User: Which surface of YafQ, a bacterial mRNA interferase, does this antibody Fv cover?

Target: MYTLRMQGKFKRDLKLCAKRGYDMSLMWYAAGMLYETGILPPMYLTHRLKGKFSGYYECHITPDWLLIWYISGNEIVFVSTGTHSDLLDR

Starting design: VH: EVQLVESGAEVKKPGSSVKVSCKASGGTFSNTYISWVRQAPGQGLEWMGRIIVRYGETRYAQKFQGRVTITADESTSTAYMELSSLRSEDTAVYYCARSDFDFAGAAFDYWGQGTTVTVSS VL: QSALTQPASVSGSLGQSVTISCTGTSSDVEIGQFVSWYQQHPGKAPNLMIYDDDRASGVSNRFSGSKSGNTASLTISGLQAEDEADYYCSSLASNLRIVFGGGTKLTVL

Predicted structure:
């Protein structure tokens, strides 16, 4: 089991996703699996980011809905979520 | 308009089980969280657990782990909470509560009317 | 043992302001993620008042929520008789479970 933390940007991103009418249960189902094991089934297409964001993970909640996190010890830190366009503004 | 209607009051003997239903209307049931929150007489609110309806995925408060089972039936838009091995301290009002489209499933914007469960011999 | 600590009671006079605190313990709630506030009148189900720092639909602007460090606060200004009720905070803990504070009885003098 891990502990979960959420960065301020992630909280703002969640509010934006909710306002857009996204099914937030999809994201929190994935968060639950990360809490339990730190990994997601292959259909989430999880991969590590490179370059400036080396050490971060990215997955697809849906084809156009991304979730980004990193792991520090026993802690999963959620960094951001949203569309590719939203994340490009980082 | 979202409404949650719970089943009627129950009187149970110690050692038995109770199953409370919560019928939802006025929204999309499969995209919601249903939580169960109880309140003993003169006491505060106590979160028991929740189900993510789409996945049937549950989480329970540690205090109730092993005694509580939360389920949902999408065909009837009804959630259930079953509490086993009842004791007198389980006497309480049992609420179902819904979190819909809010980003954390942590804000309960719709509540059932409450079901009184009395455990006595 | 509650992971969220609230004062058992607070009081204020009509027209004044009161603040109700909600403090997480270091063992259970490090962040107090998405703290919510509920009002409950006797014999009724709780009502969502504040979610994080937003008022729920239809809630008077006399109610406001704030957070600093590991403490969230509900402030009620311009106290009215109908504000007399029990108030609960809740939070999403780091283990994806919901915790409630012990509740605060507000008395309007």
């Amino acid at each position: 089991m891990y502990t979960l933390r959420m960065q301020g940007k992630f909280k703002r991103d969640l509010k934006l996703c909710a306002k857009r009418g996204y099914d937030m249960s999809l994201m929190w189902y994935a968060a639950g699996m990360l809490y339990e094991t730190g990994i997601l089934p292959p259909m989430y297409l999880t991969h590590r980011l490179k370059g400036k964001f080396s050490g971060y993970y990215e997955c697809h909640i849906t084809p156009d809905w991304l979730l980004i996190w990193y792991i520090s010890g026993n802690e999963i830190v959620f960094v951001s979520t949203g569309t590719h366009s939203d994340l490009l503004d980082r | 308009e979202v409404q949650l209607v719970e089943s009627g009051a129950e009187v149970k003997k110690p050692g038995s089980s109770v199953k409370v239903s919560c019928k939802a209307s006025g929204g999309t049931f499969s995209n919601t969280y249903i939580s169960w929150v109880r309140q003993a007489p003169g006491q505060g609110l106590e979160w028991m657990g929740r189900i993510i309806v789409r996945y049937g995925e549950t989480r329970y408060a540690q205090k109730f782990q092993g005694r509580v089972t939360i389920t949902a039936d999408e065909s009837t838009s009804t959630a259930y909470m079953e509490l086993s091995s009842l004791r007198s301290e389980d006497t309480a009002v049992y609420y179902c509560a819904r979190s819909d489209f809010d980003f954390a499933g942590a804000a309960f914007d719709y509540w059932g009317q409450g079901t009184t469960v009395t455990v006595s011999s | 043992q509650s992971a969220l600590t609230q004062p058992a009671s607070v009081s204020g006079s009509l027209g004044q302001s009161v603040t109700i605190s909600c403090t997480g313990t270091s063992s259970d709630v490090e962040i107090g993620q998405f703290v919510s506030w509920y009002q409950q009148h006797p014999g009724k189900a709780p009502n969502l008042m504040i979610y994080d720092d937003d008022r729920a639909s239809g809630v008077s602007n006399r109610f406001s929520g704030s957070k600093s460090g590991n403490t969230a606060s509900l402030t009620i200004s311009g106290l009215q008789a109908e504000d007399e009720a029990d108030y609960y905070c809740s939070s999403l803990a780091s283990n994806l479970r919901i915790v409630f504070g012990g509740g605060t009885k507000l008395t309007v003098l």

Model: It covers a largely helical face centred on Trp28, Tyr29 and Tyr35, plus the strand around Leu4. Lys11, Lys15, Asp23 and Glu36 supply charges. Target residues have no prefix, while H: and L: mark the antibody's heavy and light chains, each numbered sequentially. Nothing here is measured: structures are predicted, and every effect is judged from the modelled interface.

User: What does H:Tyr33→Phe/H:Phe101→Val do?

Model: Computed binding goes up, so this becomes the template, the best design so far, on which further swaps are made and judged. H:Phe33 keeps tyrosine's contacts with Ser25 and Trp28. In CDR-H3, H:Phe101 only grazes the target, whereas valine rests against Met24 and Ser25 and hydrogen-bonds through its backbone to Trp28. The smaller residue may let the loop settle closer, though neither swap is tested alone.

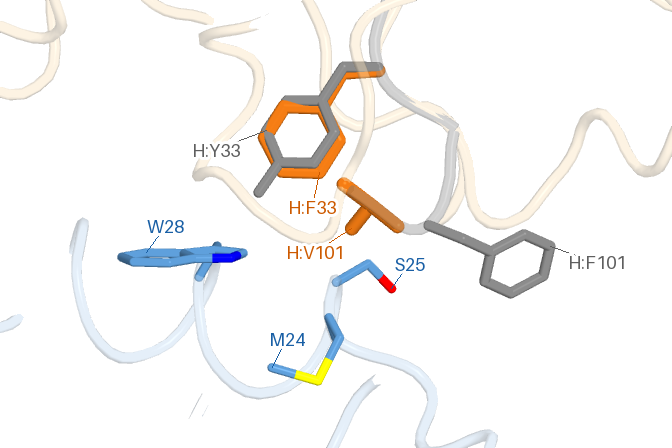
H:Phe101→Val/H:Tyr33→Phe beside Met24, Ser25 and Trp28, with the old binder laid onto the new pose, old side chains gray, new ones orange and target residues blue. In every panel, a dashed line is a polar contact in that particular model; only those that persist from model to model count as bonds in the text.

User: What about L:Phe34→Val/L:Asp52→Asn/L:Asp53→Asn/L:Ser94→Thr?

Model: The calculation strongly disfavors it, and the template stays. No reliable pose emerges, so only the old contacts offer clues. L:Phe34 lies against Met6, Lys11 and Leu14, and L:Asp52 forms a salt bridge with Lys15. Losing the ring and the negative charge plausibly undermines both.

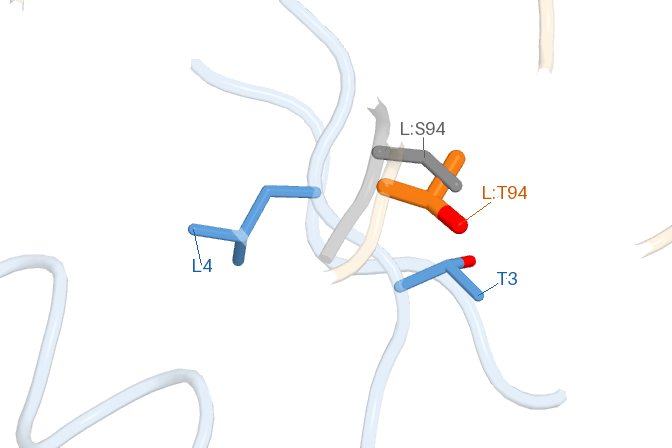
L:Ser94→Thr with Thr3 and Leu4.

User: And H:Ile52→Met/H:Tyr55→Phe, in CDR-H2?

Model: This is predicted to bind better and becomes the template. Isoleucine touches Trp28, while flexible methionine also reaches Ser25 and Tyr29. H:Phe55 keeps Leu26 and Tyr29 and adds Ser25. Broader nonpolar packing on this helix seems to outweigh losses elsewhere, including the L:Asp52 salt bridge.

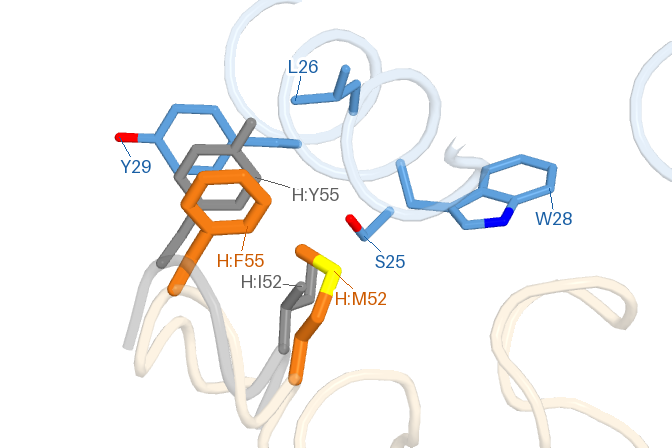
H:Tyr55→Phe/H:Ile52→Met with Ser25, Leu26, Trp28 and Tyr29.

User: How does H:Arg54→Lys/L:Gln33→Asp fare?

Model: Computed binding is about level, so the template stands. Lysine preserves the salt bridge to Asp23 but drops arginine's hydrogen bond to Ser25. In CDR-L1, aspartate touches Lys11 where glutamine touches Met6.

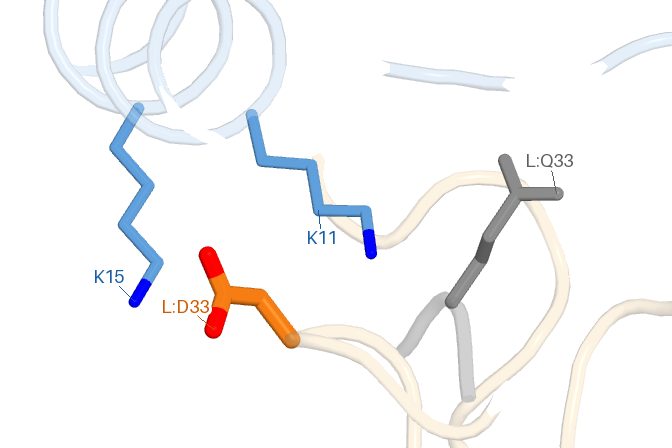
L:Gln33→Asp near Lys11 and Lys15, with the old binder laid onto the new pose.

User: What happens with H:Asp102→Met/L:Asn95→Trp?

Model: Computed binding falls sharply, and neither swap is kept. Methionine meets Ala18 just as aspartate does. In CDR-L3, tryptophan extends beyond Tyr35 to Leu4, Trp28 and Ala31, but H:Val101 loses Ser25 and L:Gln33 loses Met6. The bulky ring may disturb the fit, or the missing charge may matter.

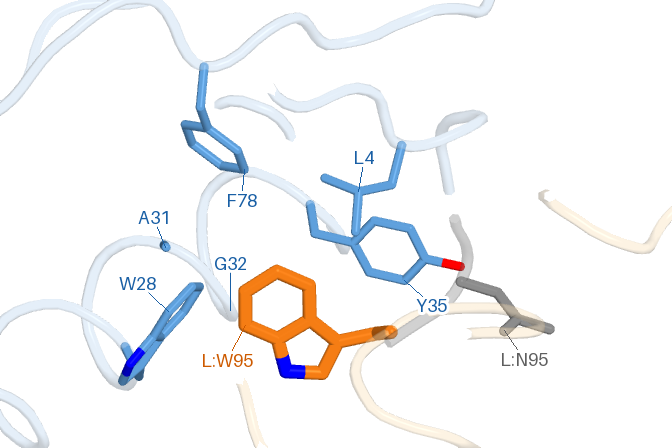
L:Asn95→Trp among Leu4, Trp28, Ala31 and Tyr35.

User: And H:Asp102→Ser/L:Asn95→Tyr, at the same positions?

Model: It is also predicted to bind much worse than the template. Serine only brushes the area around Ala18, and tyrosine touches Tyr35 as asparagine does. H:Met52 loses Tyr29, and H:Val101 again loses Ser25. Both steps remove the acid and enlarge L:Asn95, so the causes cannot be separated.

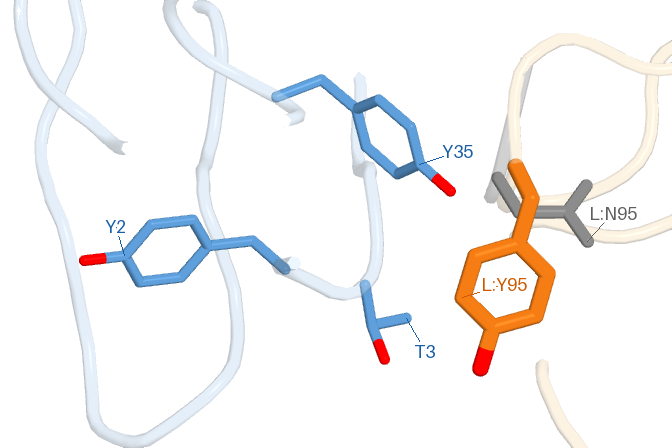
L:Asn95→Tyr with Tyr2, Thr3 and Tyr35.

User: What does H:Asp102→Phe/L:Ser94→Phe give?

Model: Computed binding goes down, leaving the template in place. H:Phe102 adds Leu14, Lys15 and Met24 to the Ala18 contact. L:Phe94 spreads over Thr3, Leu4 and Arg5, keeping the backbone hydrogen bond with Leu4. H:Arg54 loses its bond to Ser25, but so does the neutral lysine variant, so the contacts do not readily explain the drop.

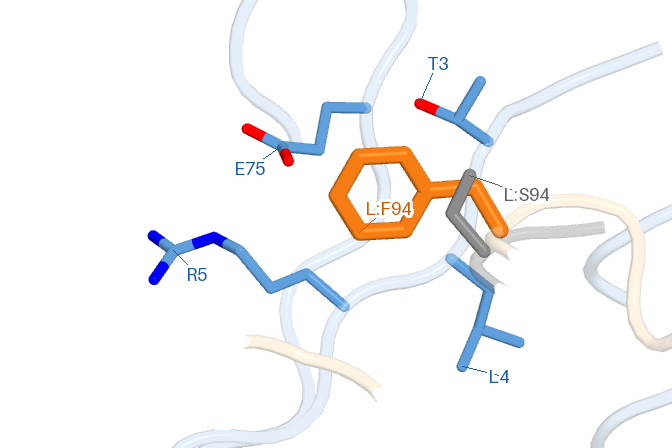
L:Ser94→Phe with Thr3, Leu4, Arg5 and Glu75.

User: How about H:Ala104→Leu/L:Gln33→Met?

Model: The pair is disfavored by the calculation and dropped. Leucine retains alanine's Trp28 contact and adds Leu14, while methionine sits on Met6 like glutamine. However, H:Val101 loses its backbone bond to Trp28 and H:Met52 loses Tyr29, suggesting that extra bulk shifts the heavy-chain loops.

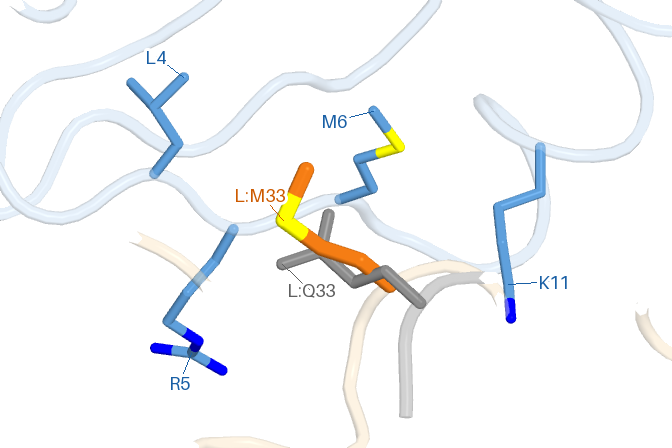
L:Gln33→Met with Leu4, Arg5, Met6 and Lys11.

User: And H:Val101→Ile/L:Ser94→Arg?

Model: This is predicted to bind worse, so the template holds. Isoleucine keeps valine's contacts and adds packing against Trp28. Arginine preserves the backbone bond to Leu4 and forms a salt bridge with Glu75, but also approaches the positive Arg5. Repulsion or crowding could outweigh the gains.

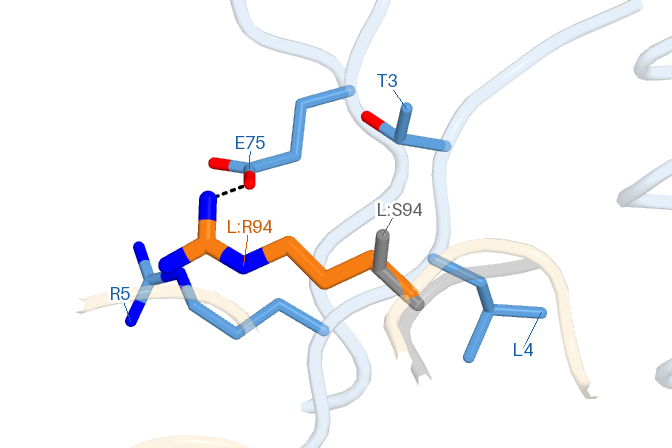
L:Ser94→Arg with Thr3, Leu4, Arg5 and Glu75.

User: What comes of H:Val101→Tyr/L:Ser94→Phe?

Model: Computed binding drops steeply, and both are discarded. Tyrosine has the same partners as valine, and phenylalanine adds Arg5 to serine's, so the contacts give no clear reason. A ring may fit poorly in place of H:Val101, consistent with the first step, but every step replacing L:Ser94 also loses ground.

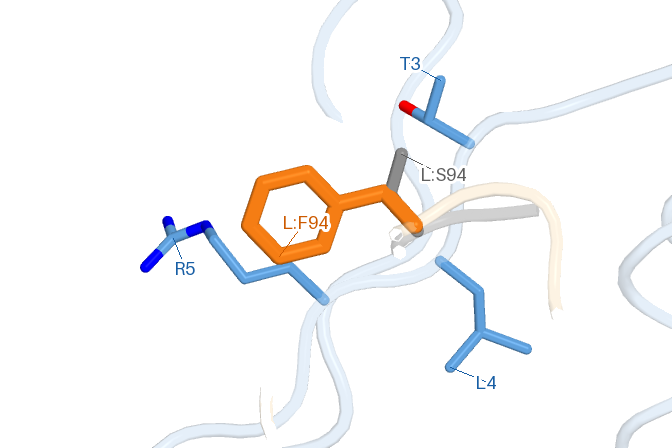
L:Ser94→Phe with Thr3, Leu4 and Arg5.

User: What about H:Asp109→Glu/L:Gln33→Phe?

Model: The calculation shows no real preference, and the template is unchanged. Neither heavy-chain acid touches the target consistently. L:Phe33 reaches Leu4 and Arg5 as well as Met6, and L:Asp52 regains its Lys15 salt bridge, without evident benefit.

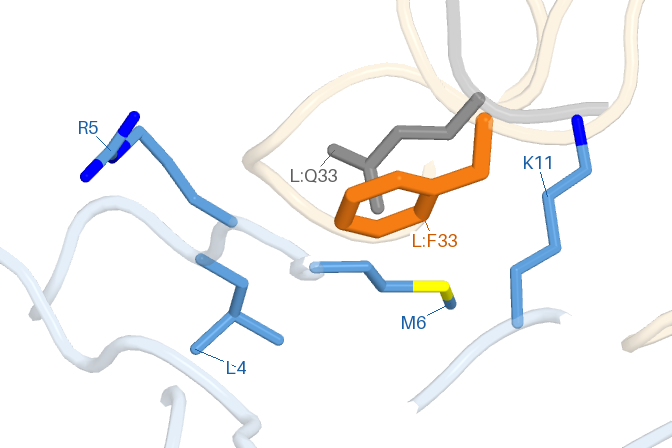
L:Gln33→Phe with Leu4, Arg5, Met6 and Lys11.

User: How does H:Phe33→Ile/H:Phe55→Leu/H:Arg59→Thr/L:Leu96→Val do?

Model: It is predicted to bind far worse and is set aside, with its placement uncertain. In the template, H:Phe33 meets Trp28, H:Phe55 covers Ser25, Leu26 and Tyr29, H:Arg59 pairs with Glu36, and L:Leu96 touches Leu4 and Tyr35. Shrinking them together probably removes both packing and charge pairing along the helix.

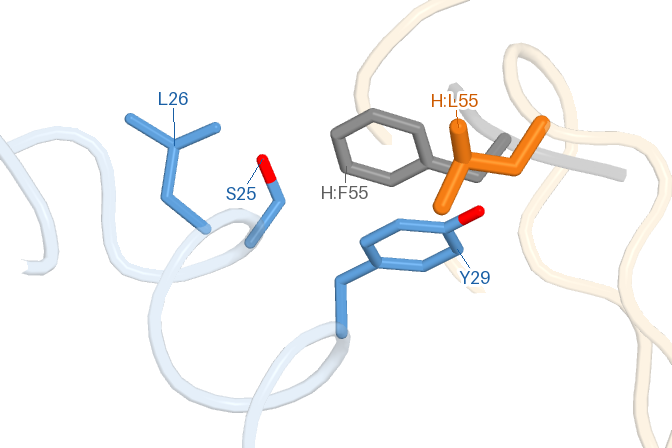
H:Phe55→Leu near Ser25, Leu26 and Tyr29, with the variant laid onto the earlier design's pose.

User: And L:Gln33→Leu/L:Leu96→Met?

Model: Computed binding hardly moves, so the template remains. L:Leu33 adds Leu4, Arg5 and a backbone hydrogen bond to Lys11. L:Met96 keeps Leu4 and Tyr35 and extends to Ala31 and Gly32. These wider contacts appear merely tolerated.

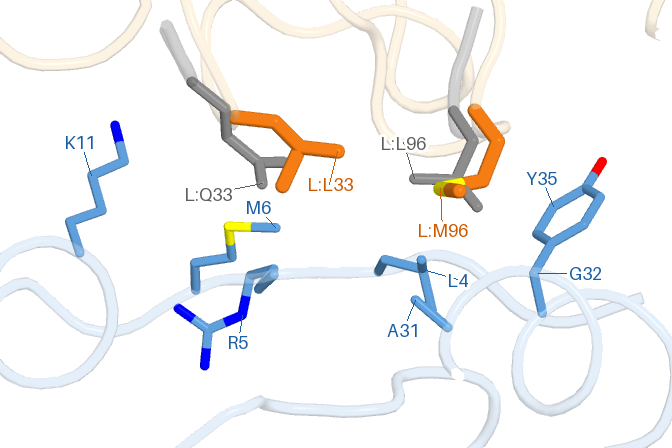
L:Leu96→Met/L:Gln33→Leu with Leu4, Arg5, Met6, Lys11, Ala31, Gly32 and Tyr35.

User: What does H:Arg54→Lys/H:Asp100→Pro/H:Ala107→Gly/L:Leu96→Tyr do?

Model: The calculation favors it, making it the new template. Tyrosine keeps leucine's contacts, covers Ala31 and Gly32, and hydrogen-bonds to the backbone of Trp28. The small alanine and glycine plausibly leave room for its ring. H:Lys54 still pairs with Asp23, L:Gln33 gains a hydrogen bond to Lys11, and L:Asn95 trades packing on Tyr35 for a bond through its own backbone. The CDR-H3 positions make no lasting target contact before or after, though proline and glycine could reshape the loop. No single swap can take the credit.

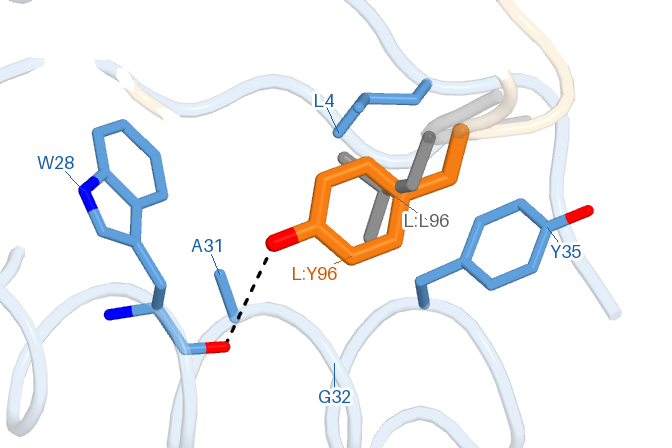
L:Leu96→Tyr with Leu4, Trp28, Ala31, Gly32 and Tyr35.

User: What about H:Phe33→His/H:Phe55→Tyr/L:Glu30→Asp/L:Leu92→Glu?

Model: Computed binding goes far down, and the template stays. No dependable pose is found. The swaps put more polar rings where the phenylalanines meet Trp28, Leu26 and Tyr29, and a charge where L:Leu92 skims Met6. Burying such groups could be costly. L:Glu30 only grazes Arg5, offering little clue.

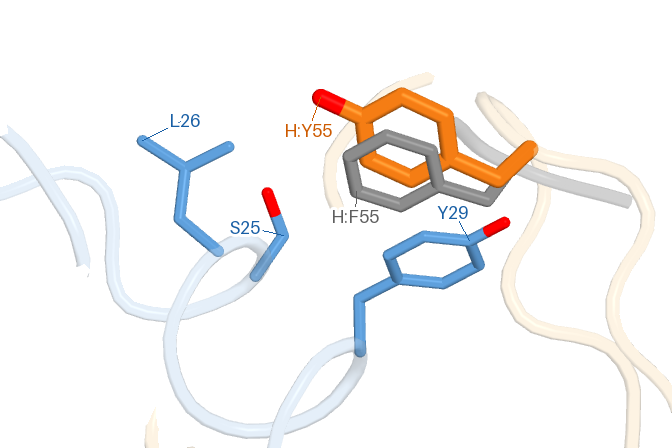
H:Phe55→Tyr near Ser25, Leu26 and Tyr29, with the variant laid onto the earlier design's pose.

User: Which design is best overall?

Model: The one carrying H:Tyr33→Phe/H:Ile52→Met/H:Arg54→Lys/H:Tyr55→Phe/H:Asp100→Pro/H:Phe101→Val/H:Ala107→Gly/L:Leu96→Tyr. It is predicted to bind far better than the start, with a confidently modelled interface.

Final design: VH: EVQLVESGAEVKKPGSSVKVSCKASGGTFSNTFISWVRQAPGQGLEWMGRIMVKFGETRYAQKFQGRVTITADESTSTAYMELSSLRSEDTAVYYCARSPVDFAGAGFDYWGQGTTVTVSS VL: QSALTQPASVSGSLGQSVTISCTGTSSDVEIGQFVSWYQQHPGKAPNLMIYDDDRASGVSNRFSGSKSGNTASLTISGLQAEDEADYYCSSLASNYRIVFGGGTKLTVL

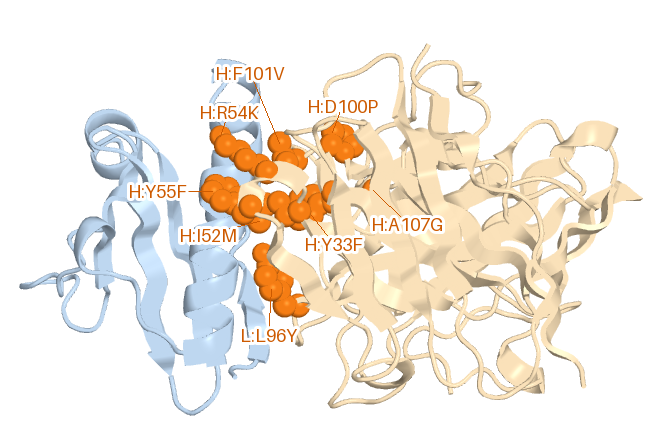
The whole final complex, with the target pale blue, the binder pale orange and side chains that differ from the start as orange spheres.

User: So what does this target want from a binder?

Model: The predictions favor nonpolar packing from Met24 to Tyr29: rings at H:Phe33 and H:Phe55, flexible H:Met52, and compact H:Val101 and H:Ala104. They favor L:Tyr96, a ring that can hydrogen-bond, over Ala31 and Gly32. Around this core, the favored design retains aromatic L:Phe34 on Met6 and Leu14, positive H:Lys54 and H:Arg59 opposite Asp23 and Glu36, acidic L:Asp52 and L:Asp53 by Lys15, and the backbone bond from L:Ser94 to Leu4. L:Gln33 appears to tolerate varied replacements.

Since the swaps come in groups, these preferences are inferences. The calculation disfavors combinations that enlarge L:Ser94, L:Asn95, H:Val101 or H:Ala104, replace H:Asp102, strip the paired charges, or make the contacting phenylalanines smaller or more polar. Extra contact alone does not reliably raise computed binding.